# Interface mutations in a nanobody designed against Pelobates thioredoxin-2

The nanobody covers a strand of Pelobates thioredoxin-2 and the helices and loops beside it. This surface offers backbone groups for hydrogen bonding, aliphatic and aromatic patches, and several charged side chains.

Target sequence: MIEVYDDDELRDKVKQCAGKLCVITFNSVGCGACKQTTKLLEGLSEQMPDVTFIKVDVKKADEFVQKYKISGVPAFMFLIDGVIAECFQGGNTDYLRKTIERLYSQC

Starting nanobody sequence: QVQLVESGGGLVQAGDSLRLACAASGITGSIYLMGWFRQAPGKEREYIARIFWSDGSTYYADSVKGRYTISRDNAKNTAYLQMNSLKPEDTANYYCAALINTLRDGIEVWRRYWGQGTQVTVSS

Predicted complex (target, then binder):
Amino acid sequence: MIEVYDDDELRDKVKQCAGKLCVITFNSVGCGACKQTTKLLEGLSEQMPDVTFIKVDVKKADEFVQKYKISGVPAFMFLIDGVIAECFQGGNTDYLRKTIERLYSQC
Amino acid sequence: QVQLVESGGGLVQAGDSLRLACAASGITGSIYLMGWFRQAPGKEREYIARIFWSDGSTYYADSVKGRYTISRDNAKNTAYLQMNSLKPEDTANYYCAALINTLRDGIEVWRRYWGQGTQVTVSS
């Protein structure tokens, strides 16, 4: 899983997954639900090398947080060809897995 | 079930104005945001404007800033794009898009829906 540290890095990595599924997780230090969902995503990233998985701290992604009004962690954005297909917040690992599998099958 | 219906496209001359509308129907939840993308032949799709439904805050791409205005009518589930001072470079298919909130297994999910597109052609 790719970790990015500011809005410029995030934007650059999103551009690199054009025509592909891109999964962005917004997290924070000390977030227990974030640890669980990150562990799931790390496992999925090993199984799905053609999907780009990106992790970013919400405090370091101010442009995206403000632009999309992200209000809690963990938060997930699913992009296809650089365009948001779906977003949700909260640590539901079953829904997260099913959503990634569904969007992947659509690509 | 969710449908986005665009209207207002057409052929105009440089310097003219057009107003696009996008009406959403079949919504079981709420609109999170609506906006427009455009795609000219041989070019990448461009995200040009959007409006948040909750507070009306807006975003504009630099290419249209100052010439285009996005607005909403909450009661009609409709967004409007006022396009002024049109240039031949604005010629494109304009696609309405929305992120619409729904509950899936007790989770609030924002999912993207697309209109079919409306052609805007600006002749010199």

All structures and binding outcomes here come from computation, not measurement. Numbering is sequential along each chain and follows no antibody scheme. Residues belong to the nanobody unless labelled as the target's.

In the starting design, the CDR3 loop runs along the strand, where Trp110 and Arg112 form backbone hydrogen bonds with target Cys87 and Ala85. Ile107 and Val109 cover target Phe88 and Tyr95, while CDR1 and CDR2 meet target Lys67, Tyr68 and Lys69. Each candidate is made from and compared with the template, the best design so far.

## Arg104→Gln and Val109→Thr

Predicted affinity falls sharply with this pair. In the template, Arg104 lies against target Tyr95, and Val109 against target Glu86, Phe88 and Tyr95. The candidate has no reliable pose. Threonine's hydroxyl may suit the aromatic patch poorly, but either mutation could be responsible.

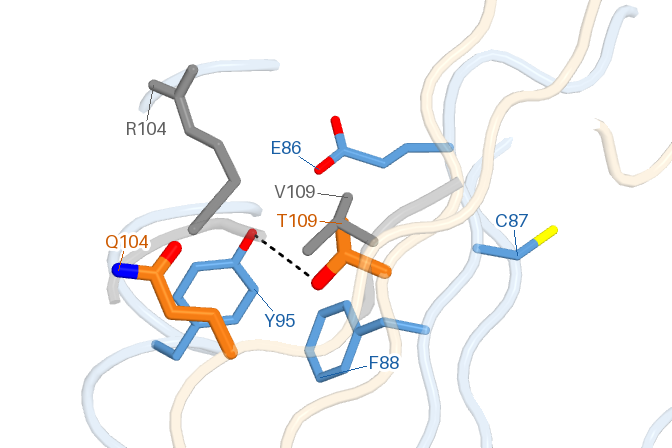
Val109→Thr and Arg104→Gln near target Glu86, Phe88 and Tyr95, with old side chains gray, new ones orange and target residues blue. Throughout, dashed lines are the polar contacts of just the one model drawn; the text counts only contacts that most of the models share.

## Trp110→Lys

Lysine at 110 produces a large decrease in predicted affinity. Tryptophan contacts target Cys87 and Phe88, whereas the candidate cannot be placed with confidence. This template may depend on the ring's packing.

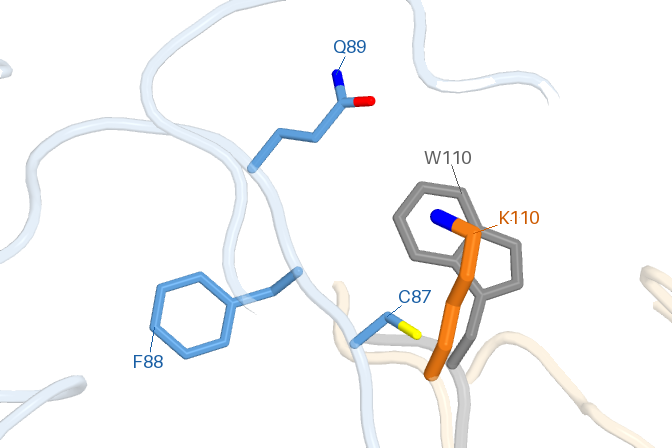
Trp110→Lys overlaid on the template's pose, near target Cys87, Phe88 and Gln89.

## Tyr32→Met and Arg112→Gln

With these mutations, predicted affinity falls steeply. Methionine lacks the hydroxyl of Tyr32 and loses the hydrogen bond to the backbone of target Tyr68. Gln112 stays paired with target Ala85 but gives up contact with target Val83 and a hydrogen bond to target Ile84. Losses at either site could matter.

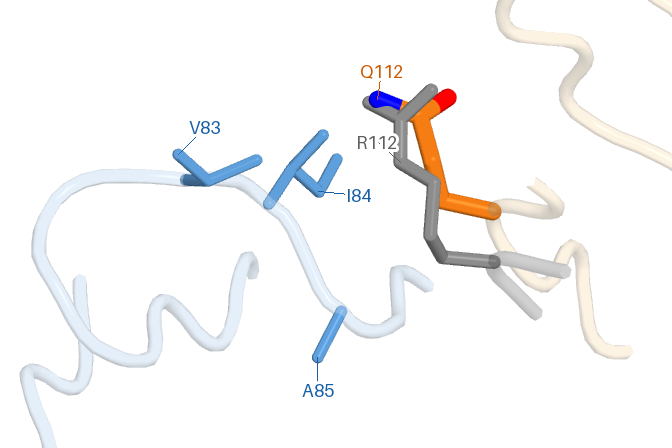
Arg112→Gln beside target Val83, Ile84 and Ala85.

## Tyr32→Gly

Predicted affinity decreases when Tyr32 becomes glycine. The hydrogen bond to target Tyr68 disappears and the nanobody adopts another pose, with Gly32 just grazing target Val83. Tyrosine may therefore help orient the binder.

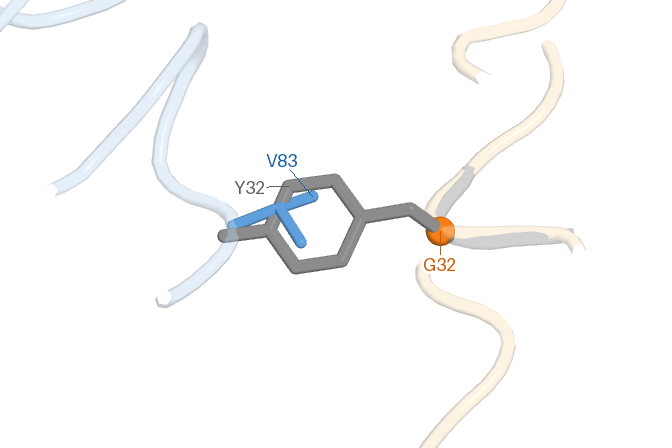
Tyr32→Gly near target Val83, with the template overlaid on the new pose.

## Ser57→Tyr and Asp105→Trp

This pair brings a large fall in predicted affinity. Ser57 and Asp105 only brush target Lys69 and Tyr95, respectively. Bulky rings may fit poorly at these margins, though the candidate's placement is too uncertain to tell.

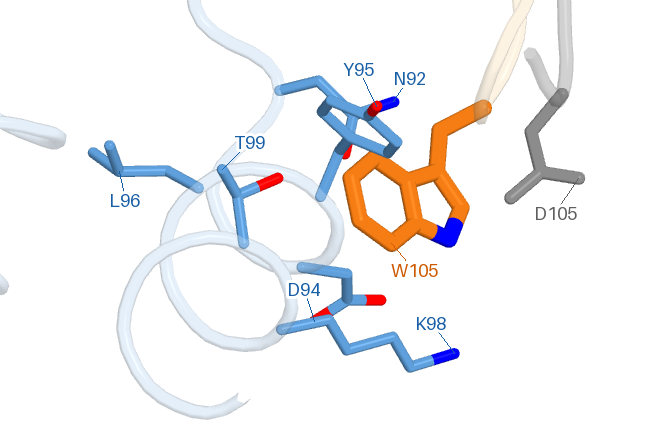
Asp105→Trp overlaid on the template's pose, near target Asn92, Tyr95 and Lys98.

## Arg112→Asn

Predicted affinity decreases greatly with asparagine at 112. Arginine lies along target Val83 and Ala85 and hydrogen-bonds to the backbone of target Ile84. No dependable pose emerges for the candidate, whose short, polar side chain probably covers this nonpolar stretch poorly.

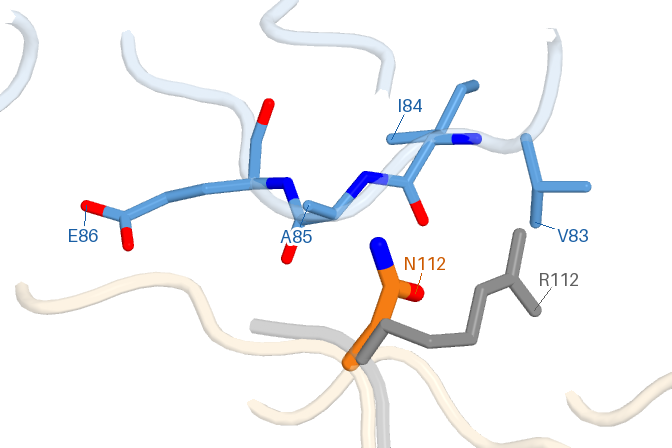
Arg112→Asn overlaid on the template's pose, along target Val83 to Glu86.

## Tyr32→Trp and Arg111→Gln

Together these mutations cause a steep fall in predicted affinity. They replace the residues that hydrogen-bond to target Tyr68 and form a salt bridge with target Glu86. Neutral glutamine cannot supply that charge pairing, but the candidate's contacts remain unresolved.

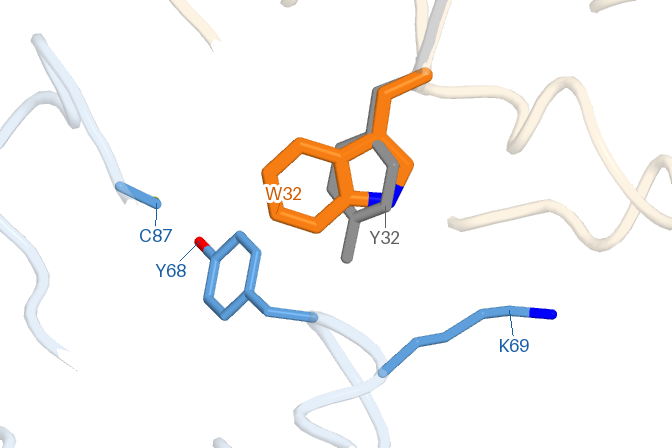
Tyr32→Trp overlaid on the template's pose, near target Tyr68, Lys69 and Cys87.

## Arg50→Lys and Arg111→Ser

Predicted affinity falls for this candidate. Position 50 is marginal throughout, skimming target Lys67 before and target Tyr68 after. Ser111 loses the salt bridge to target Glu86, and Arg104 now lies near the similarly charged target Arg102. A poorer charge balance is a plausible cause.

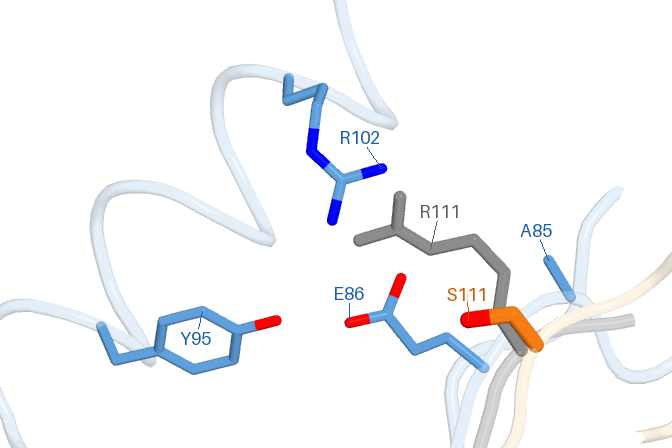
Arg111→Ser near target Glu86, Tyr95 and Arg102.

## Arg112→Phe

With phenylalanine at 112, predicted affinity decreases sharply. The ring covers target Val83 to Ala85 and backbone pairing persists, but the hydrogen bond to target Ile84 is lost. Although Trp110 gains contact with target Gln89, Tyr32 loses its bond to target Tyr68 and Asp55 its salt bridge to target Lys69. The rigid ring may shift how the nanobody sits.

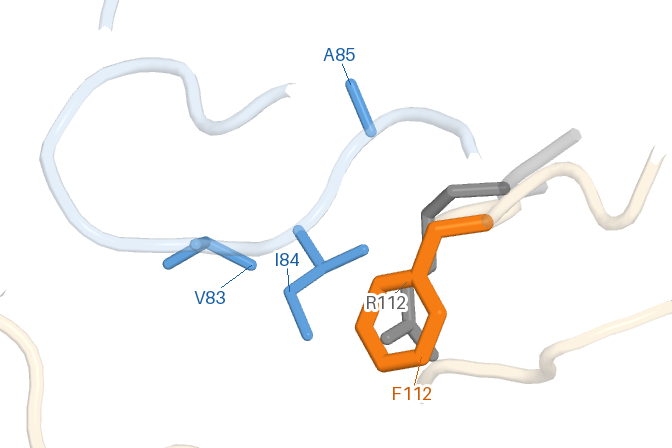
Arg112→Phe beside target Val83, Ile84 and Ala85.

## Phe52→Arg and Trp110→Ala

A large decrease in predicted affinity follows these mutations, and no trustworthy pose remains. Phe52 rests against target Lys67 and Lys69, which might repel arginine. Alanine removes the ring that covers target Cys87 and Phe88. The two effects cannot be separated.

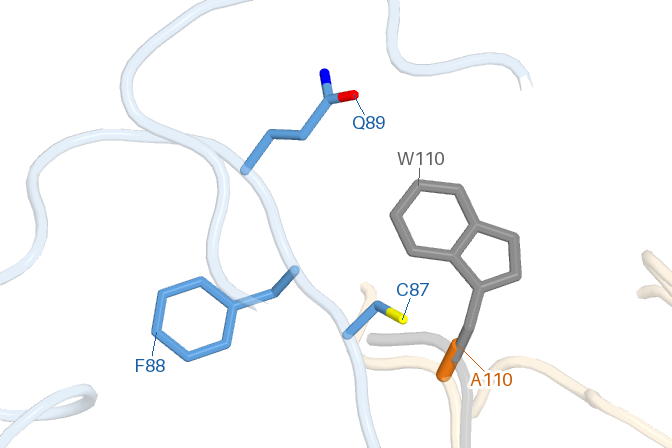
Trp110→Ala overlaid on the template's pose, near target Cys87, Phe88 and Gln89.

## Phe52→Trp and Arg112→Leu

Predicted affinity rises with this pair, and the candidate becomes the template. Trp52 retains contact with target Lys67 but not target Lys69. Leu112 keeps the packing and backbone bond at target Ala85, without arginine's other contacts. Asp55 loses its salt bridge, and Trp110 leaves target Phe88. These losses do not explain the gain. Leucine may suit the nonpolar strand, but neither mutation is tested alone.

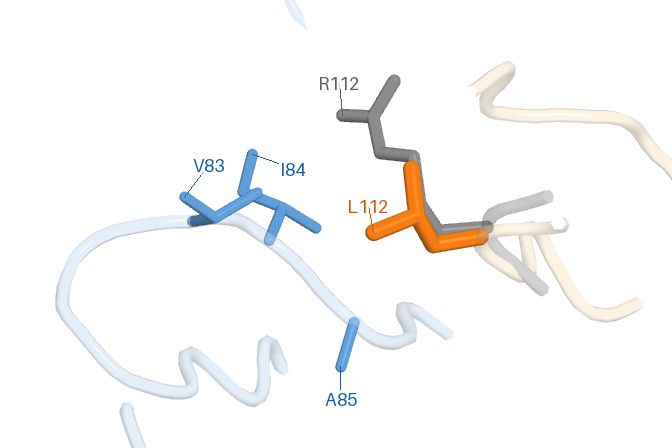
Arg112→Leu beside target Val83, Ile84 and Ala85.

## Trp52→Tyr and Arg111→Lys

For this pair, predicted affinity falls steeply. Tyr52 stays against target Lys67 and adds hydrogen bonds to the backbone of target Lys67 and Tyr68. Lys111, however, loses the salt bridge to target Glu86 and the hydrogen bond to target Tyr95 that arginine makes in this template. Positive charge alone may not replace arginine's reach and branched tip.

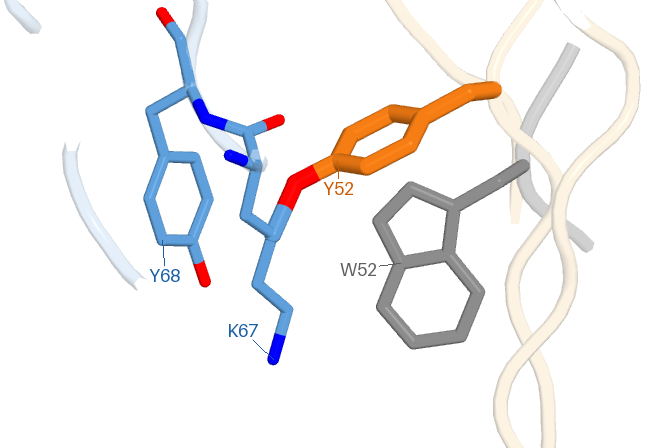
Trp52→Tyr beside target Lys67 and Tyr68.

## Arg104→Glu and Arg111→Glu

Reversing both charges leads to a sharp decrease in predicted affinity. Both arginines contact target Tyr95, and Arg111 pairs with target Glu86. That acidic residue could repel the new glutamates, although no reliable pose is available to support this.

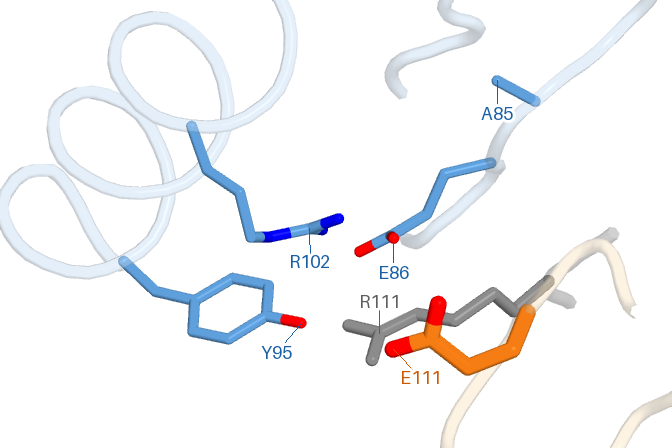
Arg111→Glu overlaid on the template's pose, near target Glu86, Tyr95 and Arg102.

## Leu99→Tyr

Predicted affinity decreases with tyrosine at this CDR3 position. Both side chains touch target Ile84, but Tyr32 now loses its packing against target Tyr68, Trp52 leaves target Lys67, and Arg111 no longer bonds to target Tyr95. The larger residue seems to disturb the surrounding fit.

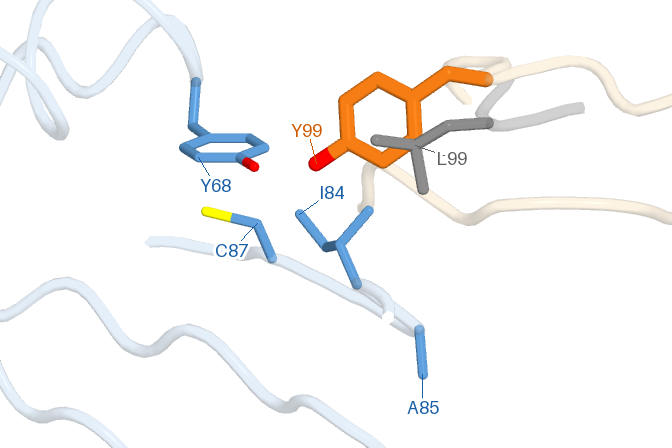
Leu99→Tyr near target Tyr68, Ile84 and Cys87.

## Trp110→Lys alongside Trp52 and Leu112

With lysine at 110, predicted affinity now increases, and the mutation is carried forward. In this template, tryptophan supplies only the backbone bond to target Cys87. Lysine preserves it and adds packing there, while Leu99 replaces Tyr32 against target Tyr68. The contrast with the starting design suggests that the ring becomes dispensable once it has left target Phe88.

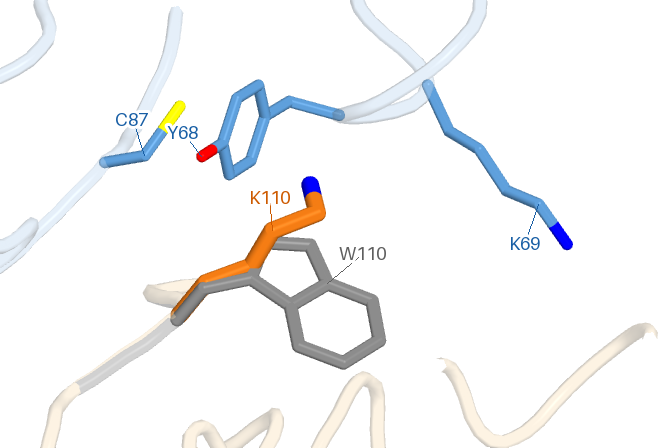
Trp110→Lys near target Tyr68, Lys69 and Cys87.

## Ser57→Asp and Asn101→Gln

These mutations give a rise in predicted affinity, and both enter the template. Neither position 57 in CDR2 nor position 101 in CDR3 touches the target consistently, before or after, so direct contacts leave the gain unexplained.

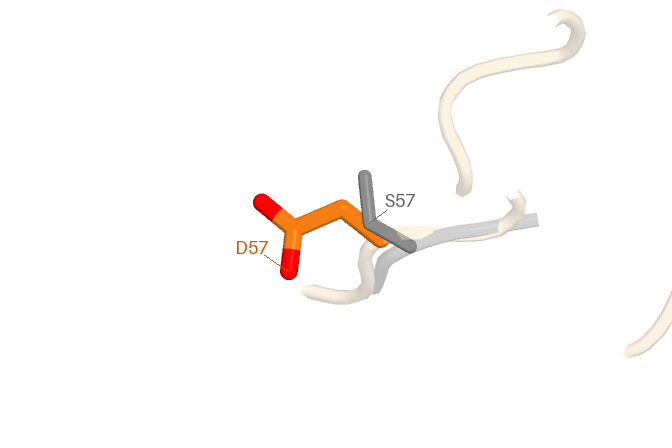
Ser57→Asp, with no target residue close enough to draw.

## Tyr32→Leu and Arg111→Gln

Predicted affinity falls with this combination. Position 32 exchanges contact with target Lys69 for target Tyr68, and Gln111 loses the bonds to target Glu86 and Tyr95. Arg104 takes over the salt bridge, close to target Arg102, and Lys110 reaches target Tyr68. These gains apparently fail to compensate, as Arg104 and Asp105 also leave target Tyr95 and Ile107 leaves target Phe88.

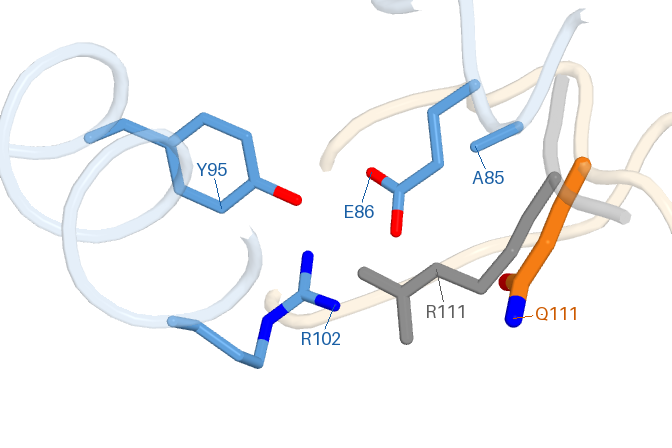
Arg111→Gln near target Glu86, Tyr95 and Arg102.

## Leu99→Ile and Arg104→Lys

This candidate shows a large decrease in predicted affinity. Ile99 still meets target Ile84 but loses target Tyr68. Lys104 remains against target Tyr95, while Asp105 no longer does. Because both mutations preserve chemical character, side-chain shape probably matters at one or both sites.

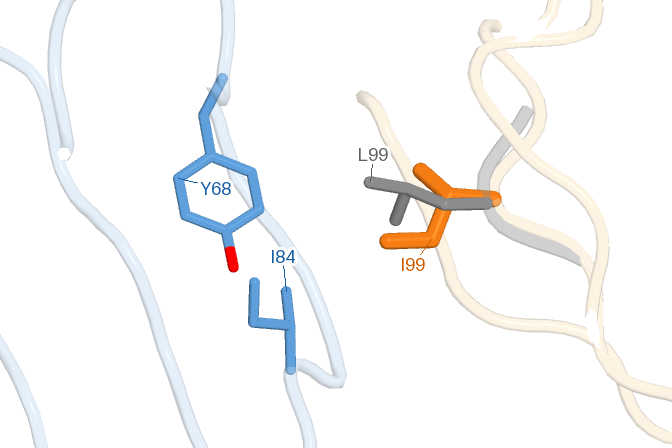
Leu99→Ile beside target Tyr68 and Ile84.

## Leu99→Phe and Val109→Ile

When both side chains are enlarged, predicted affinity decreases. Phe99 keeps target Tyr68 and Ile84 and gains target Glu86. Ile109 loses that glutamate but stays on target Phe88 and Tyr95. Arg104 and Asp105 lift away from target Tyr95, suggesting that the added bulk displaces the loop.

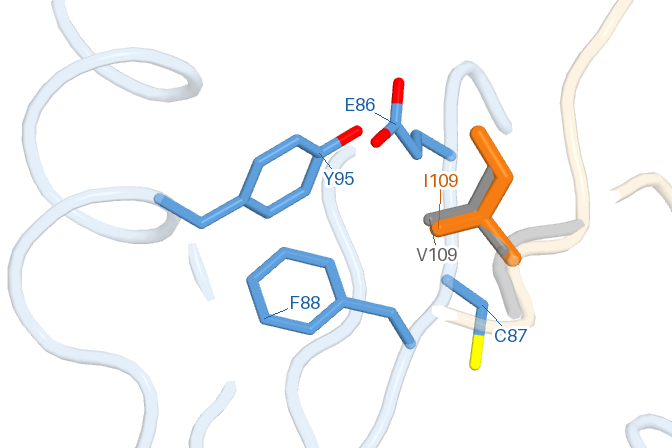
Val109→Ile near target Glu86, Phe88 and Tyr95.

## The final design and the target's preferences

The best design carries Phe52→Trp, Ser57→Asp, Asn101→Gln, Trp110→Lys and Arg112→Leu. Predicted affinity increases greatly over the starting design, and the interface is modelled with confidence.

Final nanobody sequence: QVQLVESGGGLVQAGDSLRLACAASGITGSIYLMGWFRQAPGKEREYIARIWWSDGDTYYADSVKGRYTISRDNAKNTAYLQMNSLKPEDTANYYCAALIQTLRDGIEVKRLYWGQGTQVTVSS

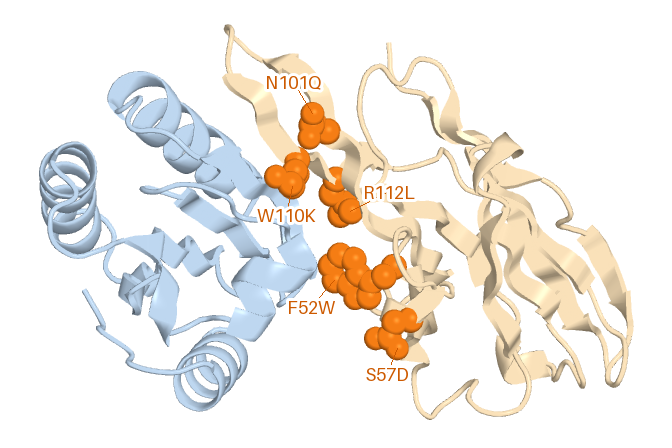
The final complex, with the target pale blue, the nanobody pale orange and side chains that differ from the start as orange spheres.

The predictions favor a CDR3 whose backbone pairs with target Cys87 and Ala85 through positions 110 and 112. Aliphatic side chains surround this pairing: Ile107 and Val109 on target Phe88 and Tyr95, Leu99 on target Tyr68 and Ile84, and Leu112 on target Ile84 and Ala85. Aromatic residues complete the cover, with framework Phe37 on target Val83, Trp52 on target Lys67 and Tyr68, and Tyr32 on target Lys69.

Arginine appears preferred at 111, where it engages target Glu86 and Tyr95, although every replacement is accompanied by another mutation. Leu112 is supported only together with Trp52, and Lys110 is favored only once that pair is present.

The predictions argue against aromatic residues at 99, asparagine or phenylalanine at 112, and removing the side chain at 32. They also suggest caution with conservative exchanges at 99, 104, 109 and 111, where shape and reach seem to matter alongside charge and hydrophobicity.